A binder at this site had to cope with mixed chemistry: aromatic and aliphatic side chains that favor burial lay among acidic ones that are costly to take out of water without a polar partner. The target was a bacterial ricin B lectin domain-containing protein, and the binder a 124-residue nanobody. All structures and outcomes were computed, not measured, with each effect judged by comparing predicted interfaces.

Target sequence: MKPFFILAVAFLSTTSTVVQSAETENIAEVMLAASLDESRGYCLDIAGGKGALAPIERGLQAHTCYNYTGEILEDQGFDLSLISKGVFRISYFDVCMSASSLEQNASLQLEECNSSETQQFELKDNGQLSLNGAPNLCVTVDGENKKEGRGGTPVHVMRPVSLQLCDDSKSDYQQWIIKSL

Starting nanobody: QVKLEESGGGSVQTGGSLRLTCAASGRTDSLRLMGWFRQAPGKEREFVSGINRTGLRKGYADSVKGRFTISRDNAKNTVDLQMNSLKPEDTAIYYCAAAEKSRSLGNEKHYDYWGQGTQVTVSS

Modelled complex:
Amino acid sequence: MKPFFILAVAFLSTTSTVVQSAETENIAEVMLAASLDESRGYCLDIAGGKGALAPIERGLQAHTCYNYTGEILEDQGFDLSLISKGVFRISYFDVCMSASSLEQNASLQLEECNSSETQQFELKDNGQLSLNGAPNLCVTVDGENKKEGRGGTPVHVMRPVSLQLCDDSKSDYQQWIIKSL
Amino acid sequence: QVKLEESGGGSVQTGGSLRLTCAASGRTDSLRLMGWFRQAPGKEREFVSGINRTGLRKGYADSVKGRFTISRDNAKNTVDLQMNSLKPEDTAIYYCAAAEKSRSLGNEKHYDYWGQGTQVTVSS
Repeated sequence: MKPFFILAVAFLSTTSTVVQSAETENIAEVMLAASLDESRGYCLDIAGGKGALAPIERGLQAHTCYNYTGEILEDQGFDLSLISKGVFRISYFDVCMSASSLEQNASLQLEECNSSETQQFELKDNGQLSLNGAPNLCVTVDGENKKEGRGGTPVHVMRPVSLQLCDDSKSDYQQWIIKSL
Repeated sequence: QVKLEESGGGSVQTGGSLRLTCAASGRTDSLRLMGWFRQAPGKEREFVSGINRTGLRKGYADSVKGRFTISRDNAKNTVDLQMNSLKPEDTAIYYCAAAEKSRSLGNEKHYDYWGQGTQVTVSS
């Protein structure tokens, strides 16, 4: 009966790799239901992305979707398990979508995740994404202002996003779907 | 509050390796970012590498990409910088830094706490 049976060695190699794979596989894009001018779609995206060095303080924009090709999970990858709870966390950066205020024209920022009413959203059955702290306000893509990015073939495009009055006449700019693998 | 202590500095030849460790103590649960900065004589302090609380977000200055690797151990409250293929231009005082908010990794103004620094000297 020897203490060298080393049962602990067999357990060490199996646990660490599974945890990291599960976090990266539980990712969704938050995509505008209407294509507008961009057949690849518009997705919620960290503005000014440069991978790990992205300037988080610039907040969110709508940007050409990456469609989970494996190279863009950083900028558009939301934690799928939290979306049904009204929380929109970007897993790579460990920050949450947050309204800059409870007023119309508020920007969508990225902040430390908390339980505040500025970080709780409801994705309604009609696709509107409303702020729980101001339920008459919806996440809205700008219909007039478009910019071209520096990359992509065709070149990627981006539009501002903000909180605007929920309005059925703006459905093309206010209705979202969750796109996961 | 939070205290940061660097270790693992020293002298090596060109092509050598060193491992720096930053040990955090105090209210470490509030820390969202940890990173390394360095300052060579007569130069401004510059970003080297940073890592977020989950360890998924790891950033590097262009001058060290592929040679340096950052890692963290949340059980020990440490962040390590493995420095390989060292060059004379890597000679500097290396500072550990930590931040309570998730912001840009490379902007030293975003870091709330700083260690005293550890000397790294790479000889020809």

Residues are numbered sequentially along each chain, not by an antibody scheme. Each round was built on and compared with the working design, the best one up to that point.

## Round 1: R103L and H110N

The CDR3 swaps R103L and H110N were predicted to hurt binding badly. The binder's R103 had grazed the target's helical I56 and E57, and its H110 had grazed E57. No reliable pose emerged, which such faint contacts did little to explain. The starting design stayed.

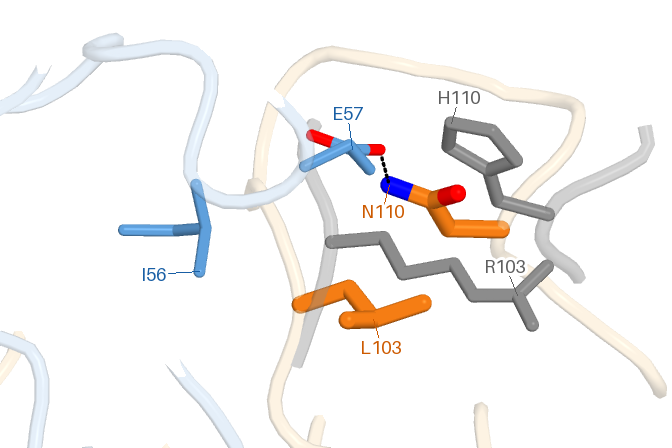
R103L and H110N near the target's I56 and E57, with old side chains gray, new ones orange and target residues blue. Throughout, dashed lines are the polar contacts of just the one model drawn; some don't hold up in repeat predictions, and the text doesn't count them.

## Round 2: S102K and S104N

With S102K and S104N in CDR3, the nanobody was modelled as a far worse binder. The backbone of S102 had hydrogen-bonded to the target's E112, and S104 to its E57. The variant had no dependable pose and was dropped; perhaps one or both larger side chains fitted poorly against these glutamates.

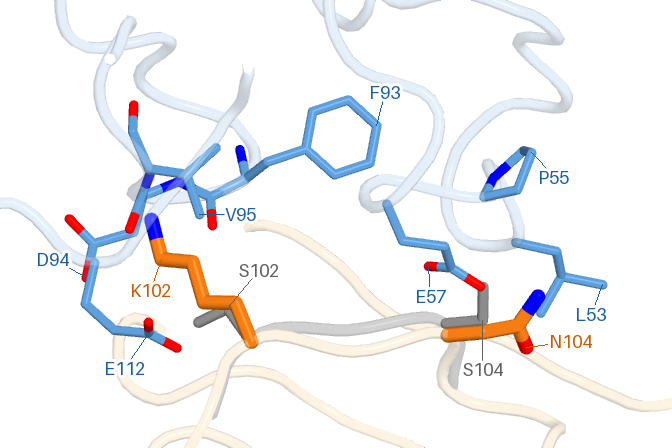
S102K and S104N overlaid on the earlier pose, near the target's E57, F93 and E112.

## Round 3: K101F and R103M

When CDR3 took on K101F and R103M, predicted engagement was severely impaired. K101 had rested against the target's E112, and R103 had brushed I56 and E57. Removing two positive charges near acidic residues may have cost the variant its convincing pose. Neither swap was kept.

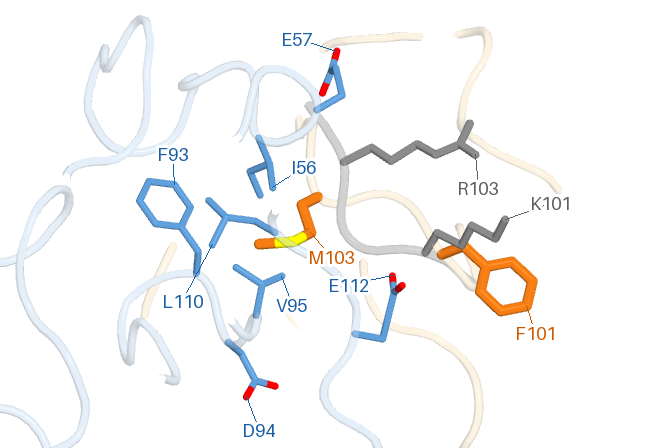
K101F and R103M overlaid on the earlier pose, near the target's I56, E57 and E112.

## Round 4: R32H

Next came R32H in CDR1, which helped predicted binding. Arginine and histidine both packed against E112 in a target loop, so the contacts did not explain the gain. The compact ring may simply have been easier to accommodate. H32 entered the working design.

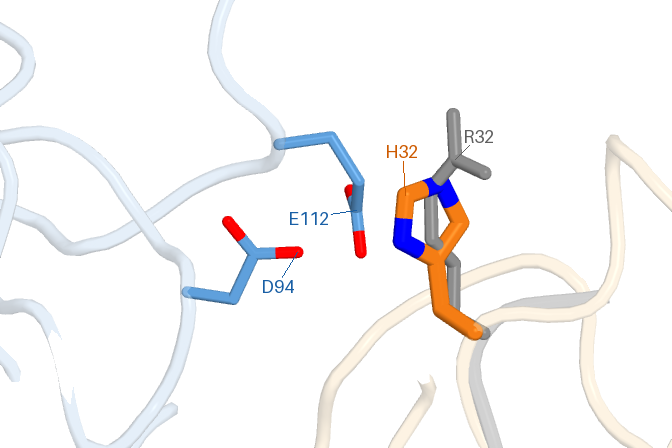
R32H beside the target's D94 and E112.

## Round 5: K58R and L105R

The variant with K58R in CDR2 and L105R in CDR3 was a much poorer predicted binder. K58 had only skimmed the target's A52 and Y92, whereas L105 had packed against A52 and L53. No credible pose formed, and the pair was discarded. Putting a charge on that nonpolar patch was a plausible cause, though L105R was not tested alone.

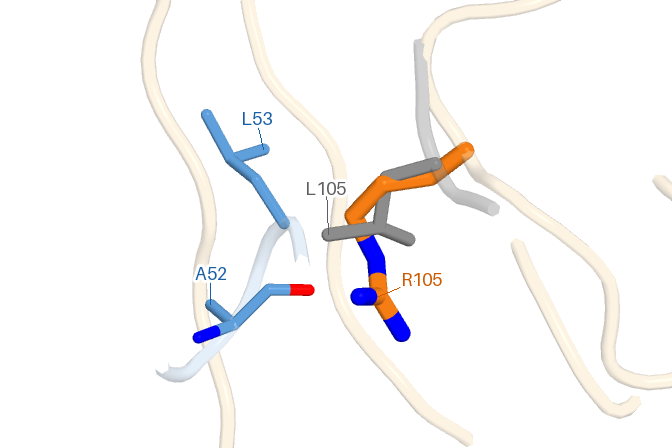
L105R overlaid on the earlier pose, beside the target's A52 and L53.

## Round 6: G59Y

Once CDR2 carried G59Y, expected engagement fell sharply. Glycine had made glancing contact with the target's A52 and L53, and tyrosine left no trustworthy pose. The ring may have lacked room, or the backbone may have needed glycine's flexibility. G59 stayed.

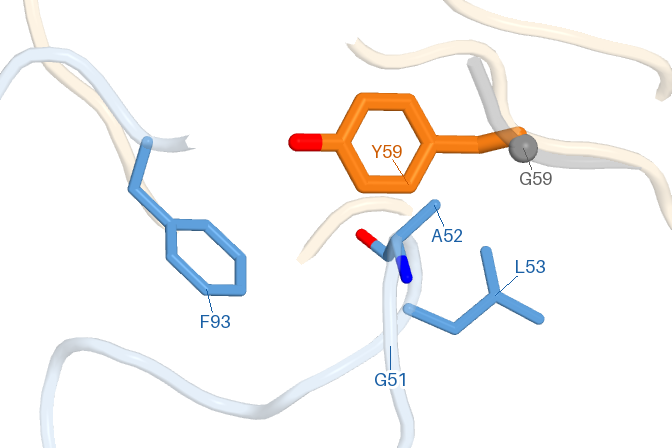
G59Y overlaid on the earlier pose, near the target's A52, L53 and F93.

## Round 7: L56G and K101R

Pairing L56G in CDR2 with K101R in CDR3 greatly harmed predicted binding. L56 had lain against the target's Y92, while K101 by then scarcely reached E112. The variant could not be placed reliably and was set aside. Glycine left no side chain to cover the aromatic ring, a possible cause that could not be separated from K101R.

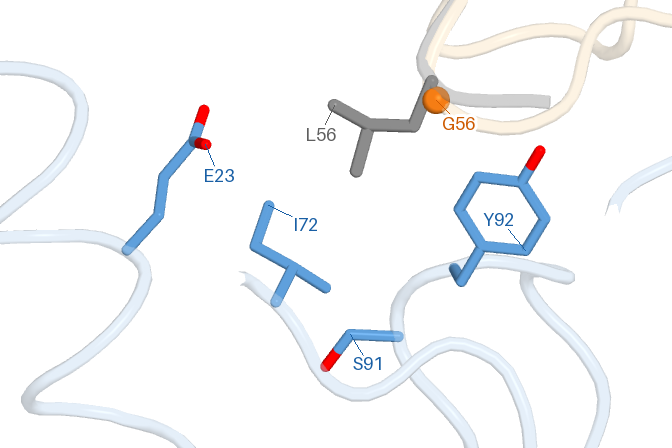
L56G overlaid on the earlier pose, near the target's S91 and Y92.

## Round 8: S104T and H110F

The CDR3 variant S104T with H110F was a better predicted binder than the working design. Threonine preserved serine's backbone and side-chain hydrogen bonds to the target's E57. Phenylalanine packed against that glutamate, which histidine had only grazed, and the binder's R57 gained packing on the target's I56. The pair seemed to add nonpolar contact while keeping the carboxylate paired, and both swaps were carried forward.

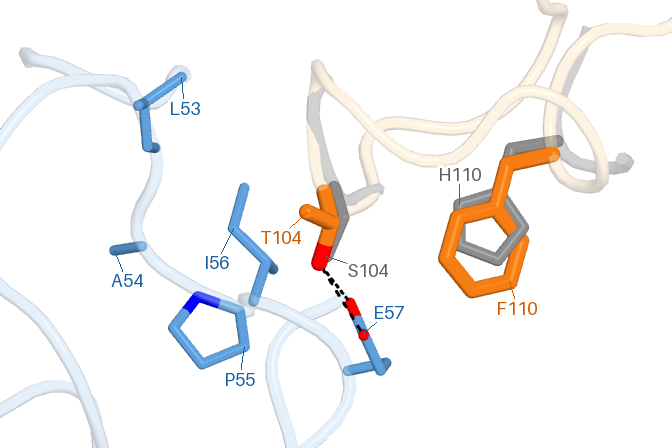
S104T and H110F beside the target's P55, I56 and E57.

## Round 9: R57H

With R57H in CDR2, modelled engagement was heavily impaired. Arginine had hydrogen-bonded to the target's A52 and A54 backbone and packed against A52, I56, Y92 and F93. Histidine retained only the aromatic contacts, adding a backbone-to-backbone bond with Y92.

The binder's L56 found new contacts with the target's E23, T24 and Y92 backbone, but framework F47 lost the target's L53, and L105 lost A52. Histidine was probably too short to span the two patches, so R57 stayed.

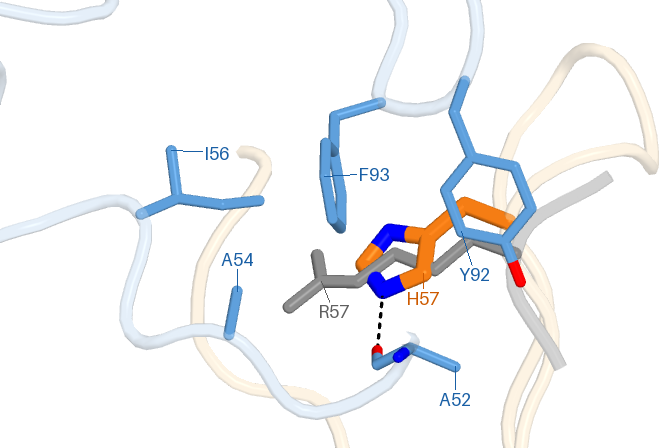
R57H among the target's A52, A54, I56, Y92 and F93.

## Round 10: G59V

Another CDR2 swap, G59V, hurt predicted binding severely and was rejected. Replacing the glycine beside the target's A52 and L53 again left no reliable pose. Valine is much smaller than tyrosine, which suggested either very little space or a backbone shape that favored glycine.

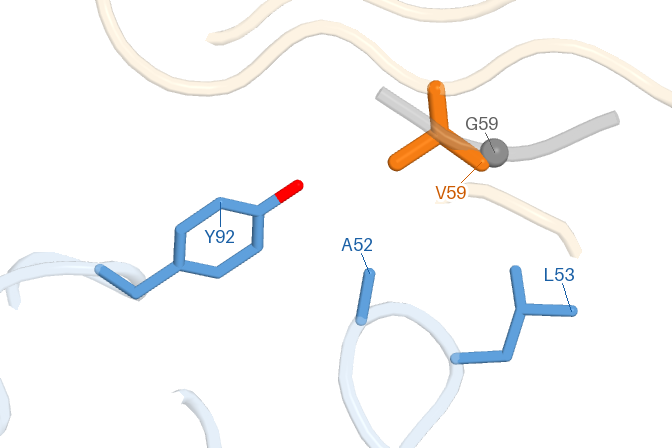
G59V near the target's A52, L53 and Y92.

## Round 11: H32L and F110M

Carrying H32L in CDR1 and F110M in CDR3, the nanobody was expected to bind far less well. H32 had packed against the target's E112, and F110 against E57. The variant found no convincing pose. Flat rings may have suited these spots better than aliphatic chains, and both rings were retained.

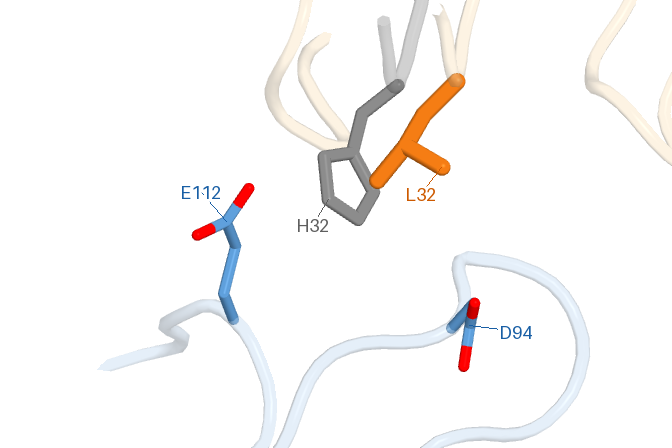
H32L beside the target's D94 and E112.

## Round 12: L56K and D112N

When the binder took on L56K in CDR2 and D112N in CDR3, predicted engagement was enhanced. Lysine kept leucine's packing on the target's Y92, added packing and a salt bridge with E25, and hydrogen-bonded to S91, although it came near the like-charged R89. Its hydrocarbon stem and charged tip appeared to suit this mixed surface.

Binder position 112 made no steady contact before or after, but removing a negative charge might also have helped near an acidic site. Both swaps joined the working design, with their shares of the gain unresolved.

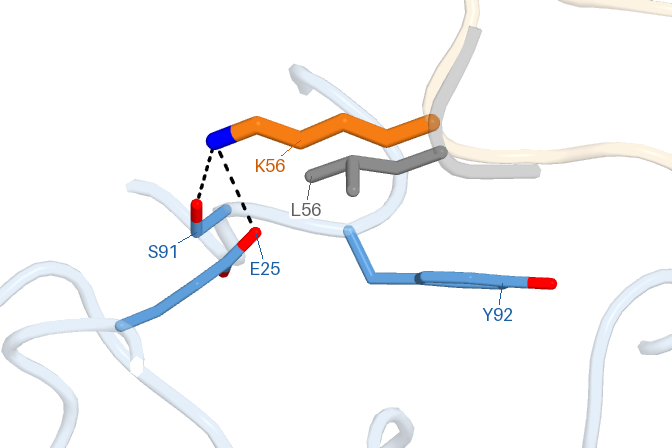
L56K beside the target's E25, S91 and Y92.

## Round 13: S30I and H32R

In CDR1, S30I with H32R did major damage to predicted binding. Position 30 had no lasting target contact either way. Arginine replaced histidine's packing with a salt bridge to the target's E112, and the binder's S102 and T104 gained hydrogen bonds to the backbones of F93 and I56, respectively.

CDR2, however, lost three contacts: N52 with the target's Y92 backbone, T54 with D94, and K56 with S91. Those losses apparently outweighed the gains, and the pair was dropped.

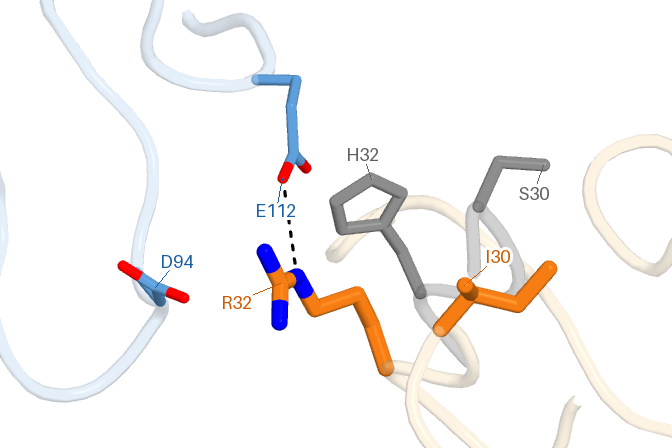
S30I and H32R, with the target's D94 and E112.

## Round 14: D29P and H32R

The CDR1 variant D29P with H32R was a far weaker binder in the model. Neither residue at position 29 touched the target steadily. Arginine formed salt bridges with the target's D94 and E112, and T104 again bonded to the I56 backbone, yet the same three CDR2 contacts vanished. Together with round 4, this suggested that arginine here unsettled the fit, although the accompanying swaps may have contributed. H32 stayed.

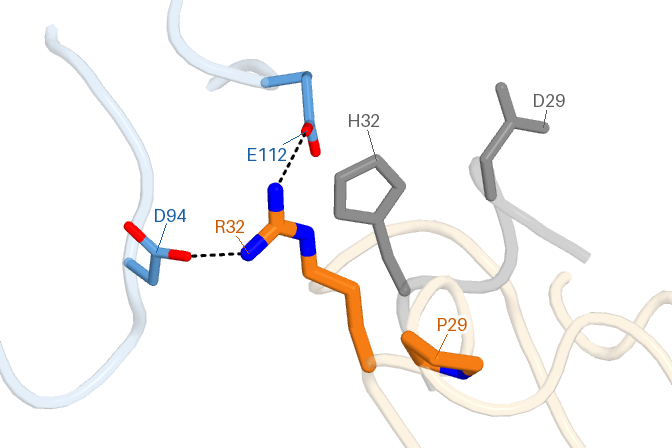
D29P and H32R, with the target's D94 and E112.

## Round 15: G59Q and T104G

With G59Q in CDR2 and T104G in CDR3, expected engagement dropped steeply, and no dependable pose remained. Glutamine added bulk beside the target's A52 and L53, while glycine removed the hydroxyl that had bonded to E57. Either could have been responsible, and neither was kept.

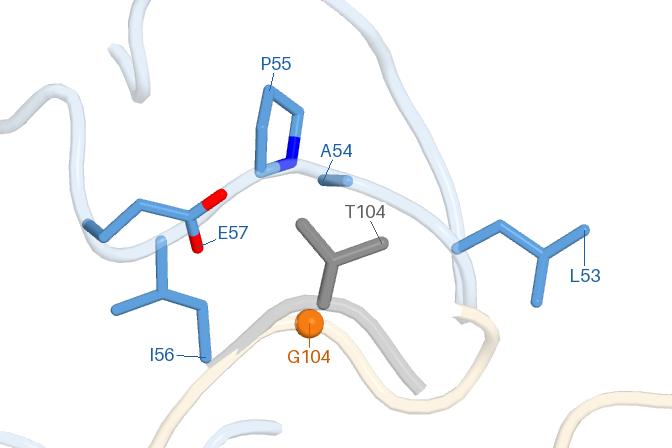
T104G overlaid on the earlier pose, near the target's P55, I56 and E57.

## Round 16: S102V

On its own, S102V in CDR3 hurt predicted binding greatly. Serine had held the target's E112 through both backbone and side-chain hydrogen bonds; valine merely packed against it, and the pose shifted.

The binder's H32 and R53 picked up a hydrogen bond and a salt bridge, respectively, with E112, and N52 traded the target's Y92 backbone for D94. F47 lost the target's L53, and T54 lost D94. The small hydroxyl side chain had apparently helped hold the nanobody in register, so S102 stayed.

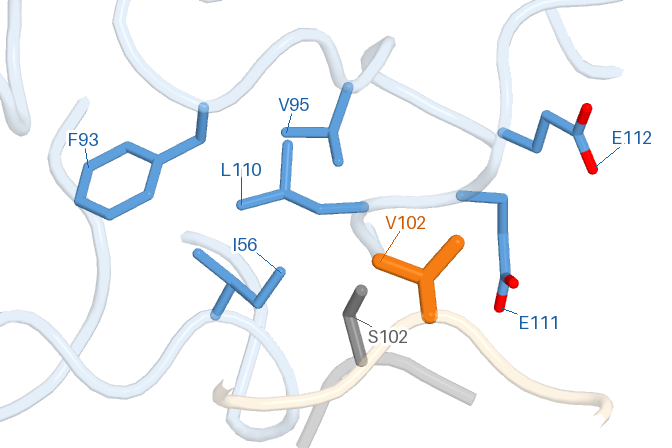
S102V near the target's F93, V95 and E112.

## Round 17: N52F and K56I

The CDR2 variant N52F with K56I was predicted to be a much worse binder. N52 had hydrogen-bonded to the target's Y92 backbone, and K56 had engaged E25, S91 and Y92. Neither nonpolar side chain could supply the polar bonds, which may explain why no credible pose was found. The working design stood.

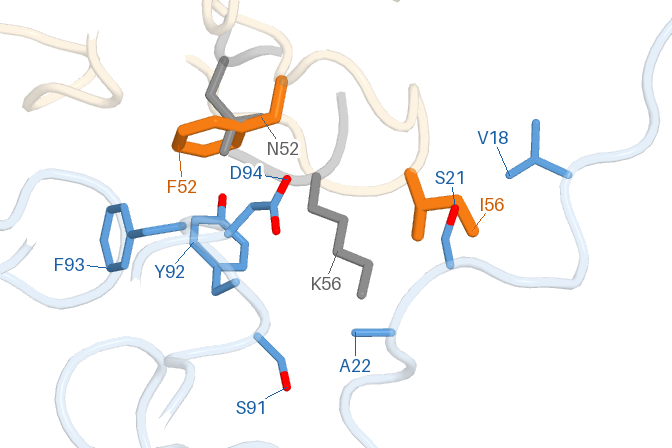
N52F and K56I near the target's S91, Y92, F93 and D94.

## The resulting design

The best design came from round 12 and carried R32H, L56K, S104T, H110F and D112N. Its interface was modelled with confidence, and its predicted binding was far better than at the start.

Final nanobody: QVKLEESGGGSVQTGGSLRLTCAASGRTDSLHLMGWFRQAPGKEREFVSGINRTGKRKGYADSVKGRFTISRDNAKNTVDLQMNSLKPEDTAIYYCAAAEKSRTLGNEKFYNYWGQGTQVTVSS

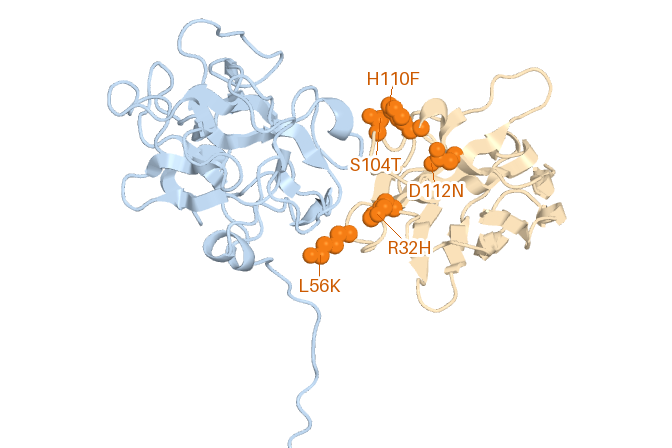
The whole final complex, with the target pale blue, the binder pale orange and side chains that differ from the start as orange spheres.

## What the target favored

In CDR2, the predictions favored the long R57, linking the target's A52 and A54 backbone to Y92 and F93, and glycine at position 59. K56 offered both packing and charge toward the target's Y92 and E25, while N52 bonded to the Y92 backbone and T54 rested on D94.

The target's glutamates were best served by small hydroxyl side chains with rings nearby: S102 and H32 at E112, and T104 and F110 at E57. The nonpolar F47 and L105 covered the target's L53. Evidence was firmest at binder positions 32, 57, 59 and 102, where swaps were tested alone.

The predictions argued against shortening R57, enlarging G59, removing the S102 hydroxyl, or accepting a salt bridge from position 32 at the expense of CDR2's contacts.